# A nanobody against the helical face of an Hpt domain

A helical surface that mixes charged and greasy side chains poses a double problem: a partner must cover the nonpolar patches while replacing the water it strips from the charges beside them. The target here, an Hpt domain-containing protein from Enterobacterales, offered such a site, with leucine, methionine and alanine among acidic, basic and amide groups.

Target sequence: MSDPSFFQRFYVALEAYLQQAETEVRNGNLSAACKIAHKMLGLCQLFGTAEQTALCEQAENSQSLPNLRMILGDLRKMLTDNKSDRQ

Starting nanobody: QVQLVESGGGLVQAGGSLRLSCAASGFTGPINRMAWYRQAPGKEREWVAAIFISDGVAKYADSVKGRFTISRDNAKNTVYLQMNSLKPEDTAVYYCYVSSEDSYWGQGTQVTVSA

A model of the two together, with the target as the first chain:
């Protein structure tokens, strides 16, 4: 049985990490962005969906800023859709 | 105009196999990821598998690992889902999905697995 406050805290935390990773990508910092993606992966493995986890795995292992930006964009789109459903 | 054309659905006995195809066309920007989702009657749509275009890495939902294989044709924007060892719980409408500048969905193809 899911606890709505757990989902809210999870999505708030995931959103915060995503914003940080997006900022590092804008600043050209691939290594820093991938480290944030690793933290996102840990969060998703505990509380996220398999799809969110798969995207975080791909983000962590990205070897280029353009590719990482596309994966983070997919995560952003997914969080926007889920936020609509959960309100 | 973007088009996603799915095919390969049908009726099959449990333990059987099907291969779904999705031909994608009309994209003006880069494609990041191609995926399959499914929706059974009365249930939420669920992610099944994805393939990332930049490196060809495939990812799967736990419920289908070892039974389903996602692949793509390197010369085309066509993605496949090979479904083996099918179970009645795999019965669903299967949707092709493409992530590019936006999210694009196919109309779906029915897969029915009889006991």
């Amino acid at each position: 049985m899911s606890d709505p406050s757990f989902f809210q805290r999870f999505y708030v935390a995931l959103e915060a990490y995503l914003q940080q990773a997006e900022t590092e990508v804008r600043n050209g910092n691939l290594s820093a962005a991938c480290k944030i993606a690793h933290k996102m992966l840990g969060l998703c493995q505990l509380f996220g969906t398999a799809e969110q986890t798969a995207l975080c795995e791909q983000a962590e292992n990205s070897q280029s800023l353009p590719n990482l930006r596309m994966i983070l964009g997919d995560l952003r789109k997914m969080l926007t859709d889920n936020k609509s459903d959960r309100q | 105009q973007v088009q996603l054309v799915e095919s390969g659905g049908g009726l099959v006995q449990a333990g059987g196999s099907l291969r779904l195809s999705c031909a994608a066309s009309g994209f003006t920007g880069p494609i990041n990821r191609m995926a399959w989702y499914r929706q059974a009657p009365g249930k939420e749509r669920e992610w099944v598998a994805a393939i990332f275009i930049s490196d060809g890495v495939a990812k799967y939902a736990d419920s289908v690992k070892g039974r389903f294989t996602i692949s793509r044709d390197n010369a085309k924007n066509t993605v496949y889902l090979q479904m083996n060892s099918l179970k009645p719980e795999d019965t669903a409408v299967y949707y092709c999905y493409v992530s590019s500048e936006d999210s694009y969905w196919g109309q779906g193809t029915q897969v029915t697995v009889s006991a």

Structures and binding effects alike came from a predictive model and its assessment of the interface, not from measurement. Numbering ran sequentially along each chain, following no antibody scheme. Each candidate altered the working design, the best nanobody so far, and replaced it only where stated.

## 1. Positions 52, 55, 101 and 103

The first candidate changed F to V at position 52, D to P at 55, E to Y at 101 and S to L at 103. The predicted effect was strongly negative. In CDR2, F52 had rested against target L55 and Q58, and D55 had hydrogen-bonded to Q58. Valine's shorter reach and proline's nonpolar ring may have undone these contacts, but no reliable complex emerged.

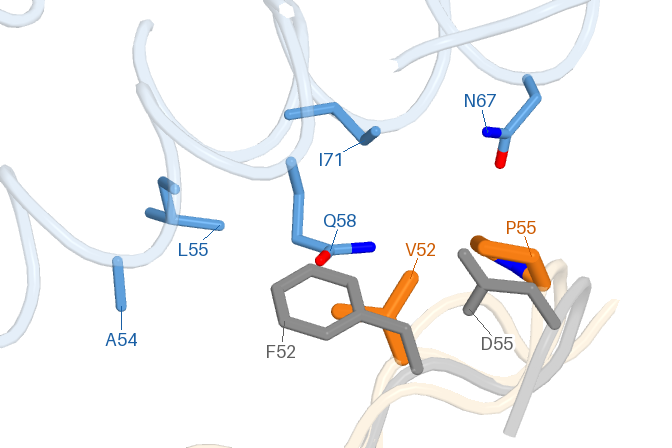
Changes at 52 and 55 overlaid on the earlier pose near target L55 and Q58, with old side chains gray, new ones orange and target residues blue. In every panel, a dashed line is a polar contact in that particular model; some don't hold up in repeat predictions, and the text doesn't count them.

## 2. Positions 52 and 103

Changing F to Y at position 52 and S to Y at 103 was expected to reduce affinity sharply. The binder could not be placed confidently. A hydroxyl beside target L55 might have been costly to bury, or a ring too bulky where S103 had grazed target K77.

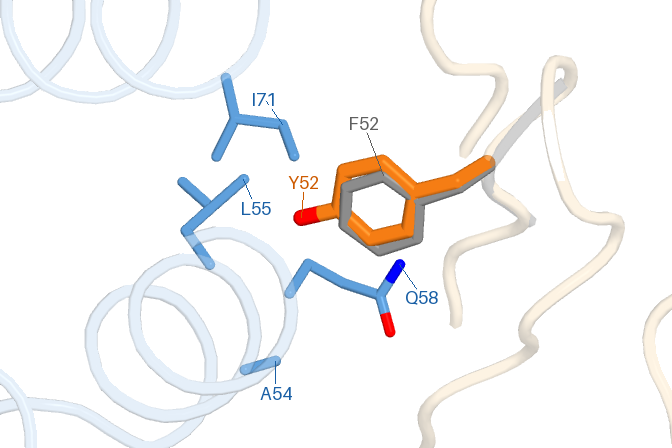
F to Y at 52, overlaid near target A54, L55 and Q58.

## 3. Positions 57 and 99

V to A at position 57, with S to T at 99, had a large negative predicted effect. V57 had leaned on target Q58, while S99 in CDR3 had hydrogen-bonded to target D74 and K77. Lost packing or crowding by threonine's methyl were possible causes, unresolved without a dependable pose.

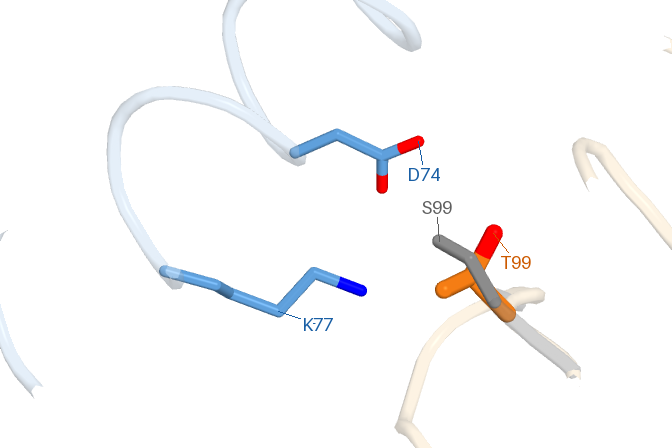
S to T at 99, overlaid beside target D74 and K77.

## 4. Positions 29 and 33

For G to F at position 29 and R to Y at 33, both in CDR1, the predicted effect was severely negative. G29 had lacked steady contacts, but R33 had formed salt bridges with target E51 and D74 and touched L55. Removing that positive charge plausibly explained why no convincing complex formed.

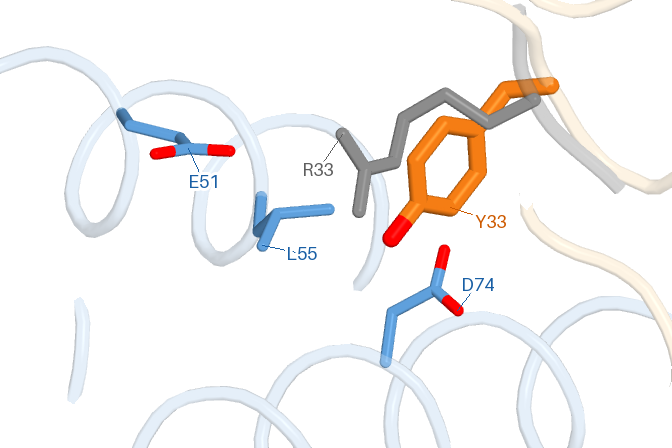
R to Y at 33, overlaid among target E51, L55 and D74.

## 5. Positions 55 and 57

This candidate, D to N at position 55 plus V to Y at 57, was expected to reduce affinity greatly. Both original residues had met target Q58. Asparagine could still hydrogen-bond in principle, which made tyrosine's bulk the likelier difficulty, although the pose was uncertain.

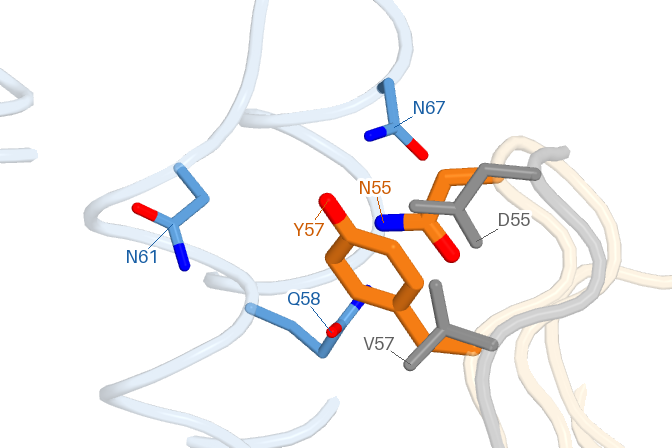
Changes at 55 and 57, overlaid near target Q58, N61 and N67.

## 6. Positions 32 and 103

A strongly negative predicted effect followed N to L at position 32 and S to N at 103. N32 had lain against target M70 and hydrogen-bonded to D74. Leucine could imitate only the packing, perhaps one reason the model found no trustworthy arrangement.

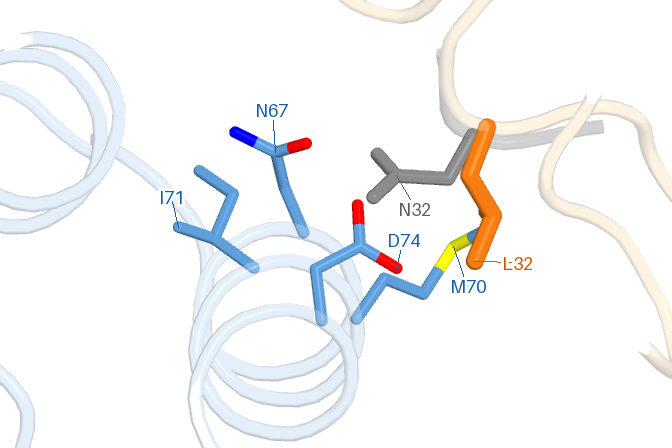
N to L at 32, overlaid beside target M70 and D74.

## 7. Positions 32 and 100

N to S at position 32, with S to N at 100, was expected to enhance affinity, and this became the working design. S32 preserved the packing on target M70 and the hydrogen bond to D74. Where S100 had only brushed target K77, N100 engaged it through a backbone hydrogen bond, as did binder D102. CDR3 may have seated better, but neither change was tested alone.

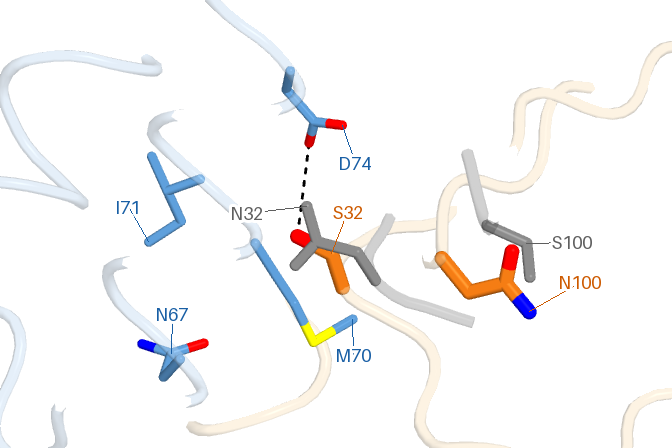
Changes at 32 and 100, with target N67, M70, I71 and D74.

## 8. Positions 97 and 100

With Y to D at position 97 and N to H at 100, the predicted effect was heavily negative. Y97 had skimmed target K77, and N100 had bonded to it. No credible pose resulted; an added carboxylate facing an acid-rich surface may have been repelled.

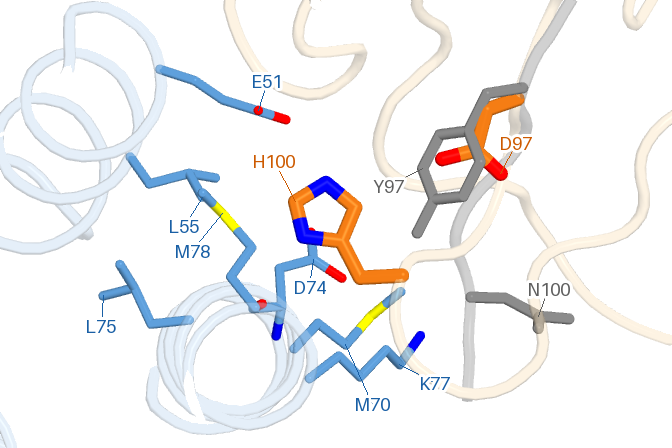
Changes at 97 and 100, overlaid near target E51, D74 and K77.

## 9. Positions 97 and 103

Y to S at position 97 and S to N at 103 were together expected to reduce affinity steeply. The original residues' marginal contacts with target K77 did not explain the loss of a reliable pose.

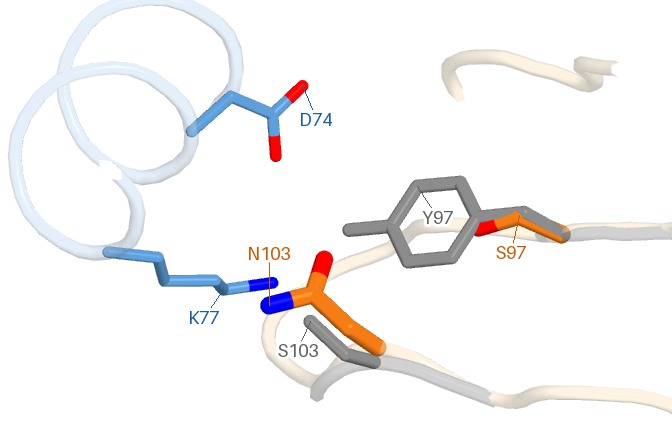
Changes at 97 and 103, overlaid beside target D74 and K77.

## 10. Positions 54, 55, 99 and 103

The changes were S to K at position 54, D to P at 55, S to V at 99 and S to E at 103. Their predicted effect was very negative. S54, D55 and S99 had hydrogen-bonded to target N67, Q58 and the D74/K77 pair, respectively. Proline and valine lacked polar side chains, which possibly contributed to the uncertain placement.

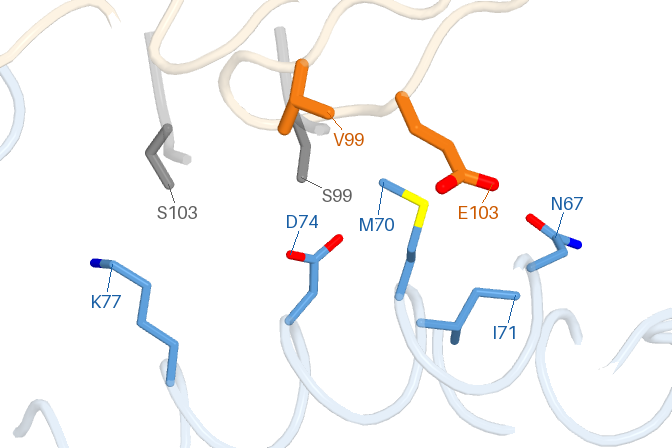
Changes at 99 and 103, with target M70, D74 and K77.

## 11. Positions 59 and 100

K to Y at position 59, alongside the reversal N to S at 100, had a positive predicted effect, and both were carried forward. K59 had touched target A54 and Q58 and formed a salt bridge with E57. Tyrosine lay across all three and hydrogen-bonded to Q58. This broader fit apparently outweighed losing the salt bridge, binder V57's packing, and the backbone bonds from N100 and D102 to target K77.

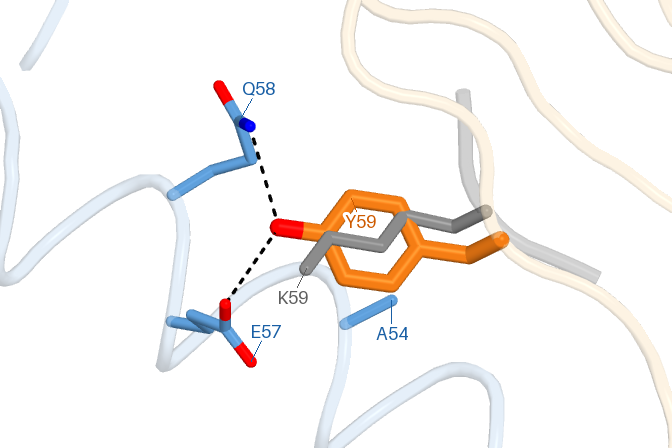
K to Y at 59, with target A54, E57 and Q58.

## 12. Positions 52, 59, 97 and 103

Changing F to I at position 52, Y to L at 59, Y to V at 97 and S to T at 103 was expected to reduce affinity drastically. The binder adopted a different pose. I52 left target A54 and L55, touching Q58 and N61, while L59 kept its packing without the hydrogen bond. Positions 97 and 103 moved from target K77 to M70. The rings had perhaps held the original alignment.

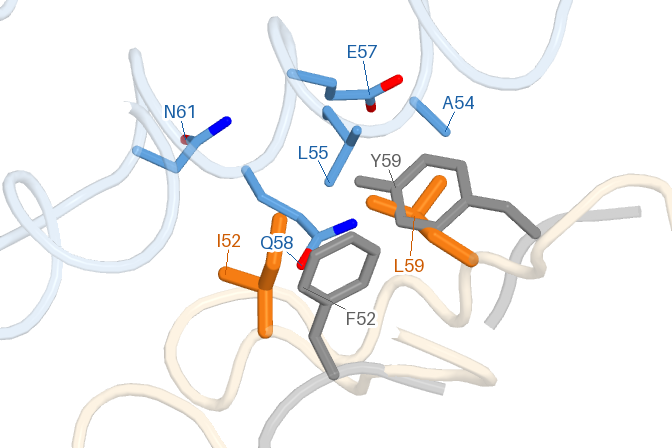
Changes at 52 and 59, with target A54, L55, E57, Q58 and N61.

## 13. Positions 32, 54, 59 and 99

Next came S to R at position 32, S to L at 54, Y to I at 59 and S to K at 99, with a strongly negative predicted effect. No pose was convincing. Long cations may not have fitted where serines had met target M70 and D74, and isoleucine lacked tyrosine's hydroxyl.

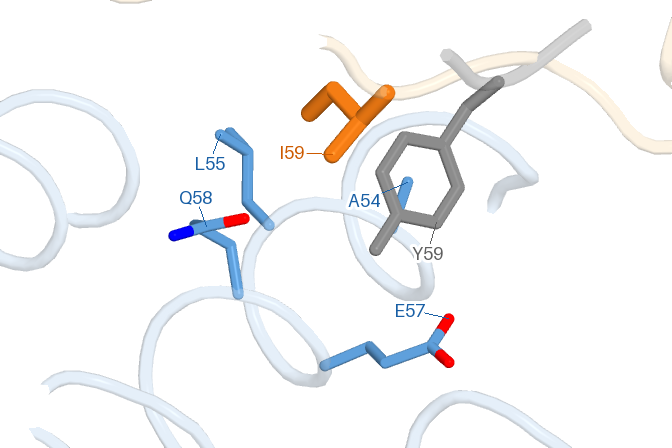
Y to I at 59, with target A54, E57 and Q58.

## 14. Positions 59 and 99

Y to L at position 59, paired with S to G at 99, was expected to reduce affinity greatly. The former side chains had hydrogen-bonded to target Q58 and D74, respectively. Removing both hydroxyls plausibly accounted for the unsettled complex.

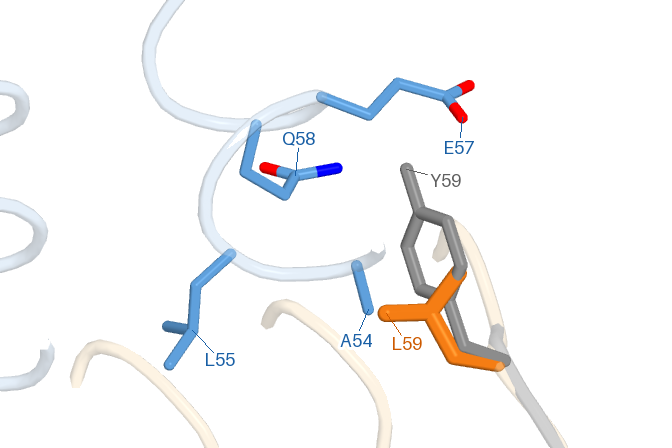
Y to L at 59, overlaid near target A54, E57 and Q58.

## 15. Positions 33, 53, 54 and 59

For R to Y at position 33, I to S at 53, S to A at 54 and Y to K at 59, the predicted effect was large and negative. I53 and S54 had made little contact. Losing R33's salt bridges to target E51 and D74, along with the Y59 ring, seemed the likelier reason that placement became unreliable.

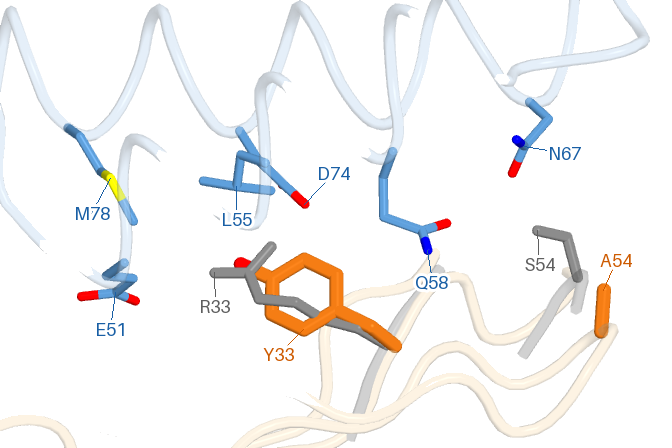
Changes at 33 and 54, overlaid near target E51, N67 and D74.

## 16. Positions 57 and 59

A candidate with V to A at position 57 and Y to W at 59 was expected to reduce affinity severely. V57 by then hardly reached target Q58, so suspicion fell on tryptophan, aromatic but larger and without a hydroxyl. The structure was too uncertain to confirm this.

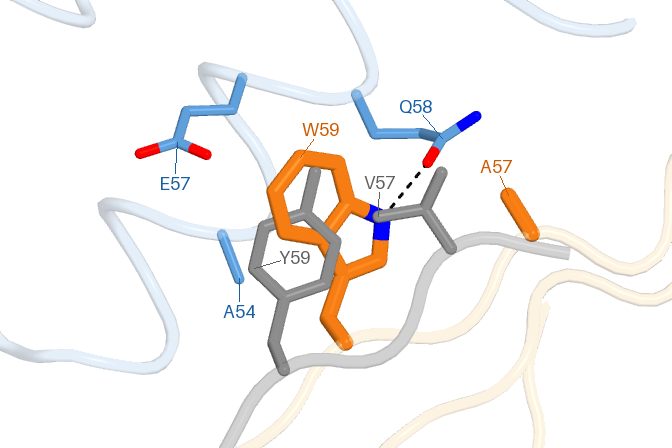
Changes at 57 and 59, with target A54, E57 and Q58.

## 17. Positions 29, 54, 55 and 103

G to S at position 29, S to A at 54, D to N at 55 and S to G at 103 were jointly expected to enhance affinity, and all entered the working design. S29 and A54 made little or no contact. N55 kept the hydrogen bond to target Q58 while shedding a negative charge, possibly helpful on this acidic face.

G103 gave up serine's hydrogen bond to target K77, but binder D102 gained a salt bridge there, perhaps through added loop flexibility. Binder P30 and R33 stopped packing against target M70 and D74, respectively. No single change could be credited.

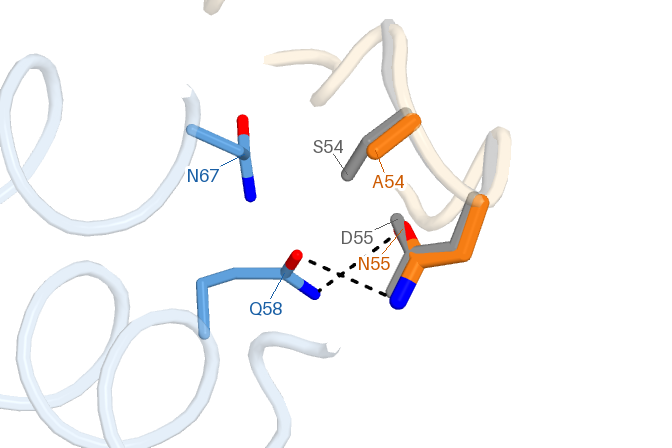
Changes at 54 and 55, with target Q58 and N67.

## 18. Positions 59 and 101

Y to E at position 59 and E to D at 101 gave a sharply negative predicted effect. Y59 had hydrogen-bonded to target E57 and Q58, and E101 had formed a salt bridge with target R69. Repulsion from E57 and aspartate's shorter reach were plausible causes, though no dependable pose emerged.

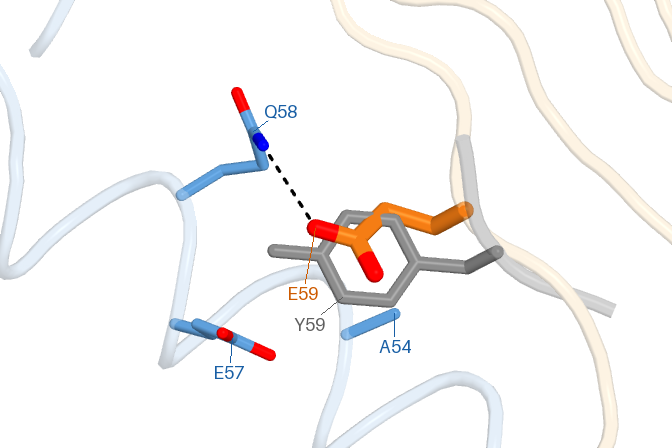
Y to E at 59, with target A54, E57 and Q58.

## What the predictions favored

Candidate 17 was the best overall, with a confidently modelled interface. Its accumulated changes, S29, S32, A54, N55, Y59 and G103, were expected to enhance affinity greatly over the start.

Final nanobody: QVQLVESGGGLVQAGGSLRLSCAASGFTSPISRMAWYRQAPGKEREWVAAIFIANGVAYYADSVKGRFTISRDNAKNTVYLQMNSLKPEDTAVYYCYVSSEDGYWGQGTQVTVSA

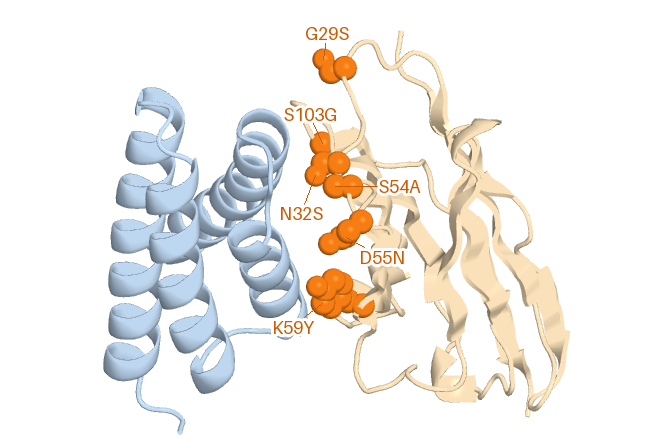
The final complex, with the target pale blue, the binder pale orange and side chains differing from the start as orange spheres.

The predictions favored matched charges: binder R33 between target E51 and D74, and acidic E101 and D102 opposite target R69 and K77. Aromatic side chains covered the helix, with framework Y37 and W47 at target E51, F52 over target A54, L55 and Q58, and Y59 both packing and hydrogen-bonding at target E57 and Q58. Compact polar residues suited binder positions 32, 55 and 99, and Y97 joined S99 in bonding to target D74.

Disfavored candidates removed R33, replaced the rings at 52, 59 or 97, or put long or nonpolar side chains at 32 or 99. Because changes always came in groups, these individual preferences remained inferences.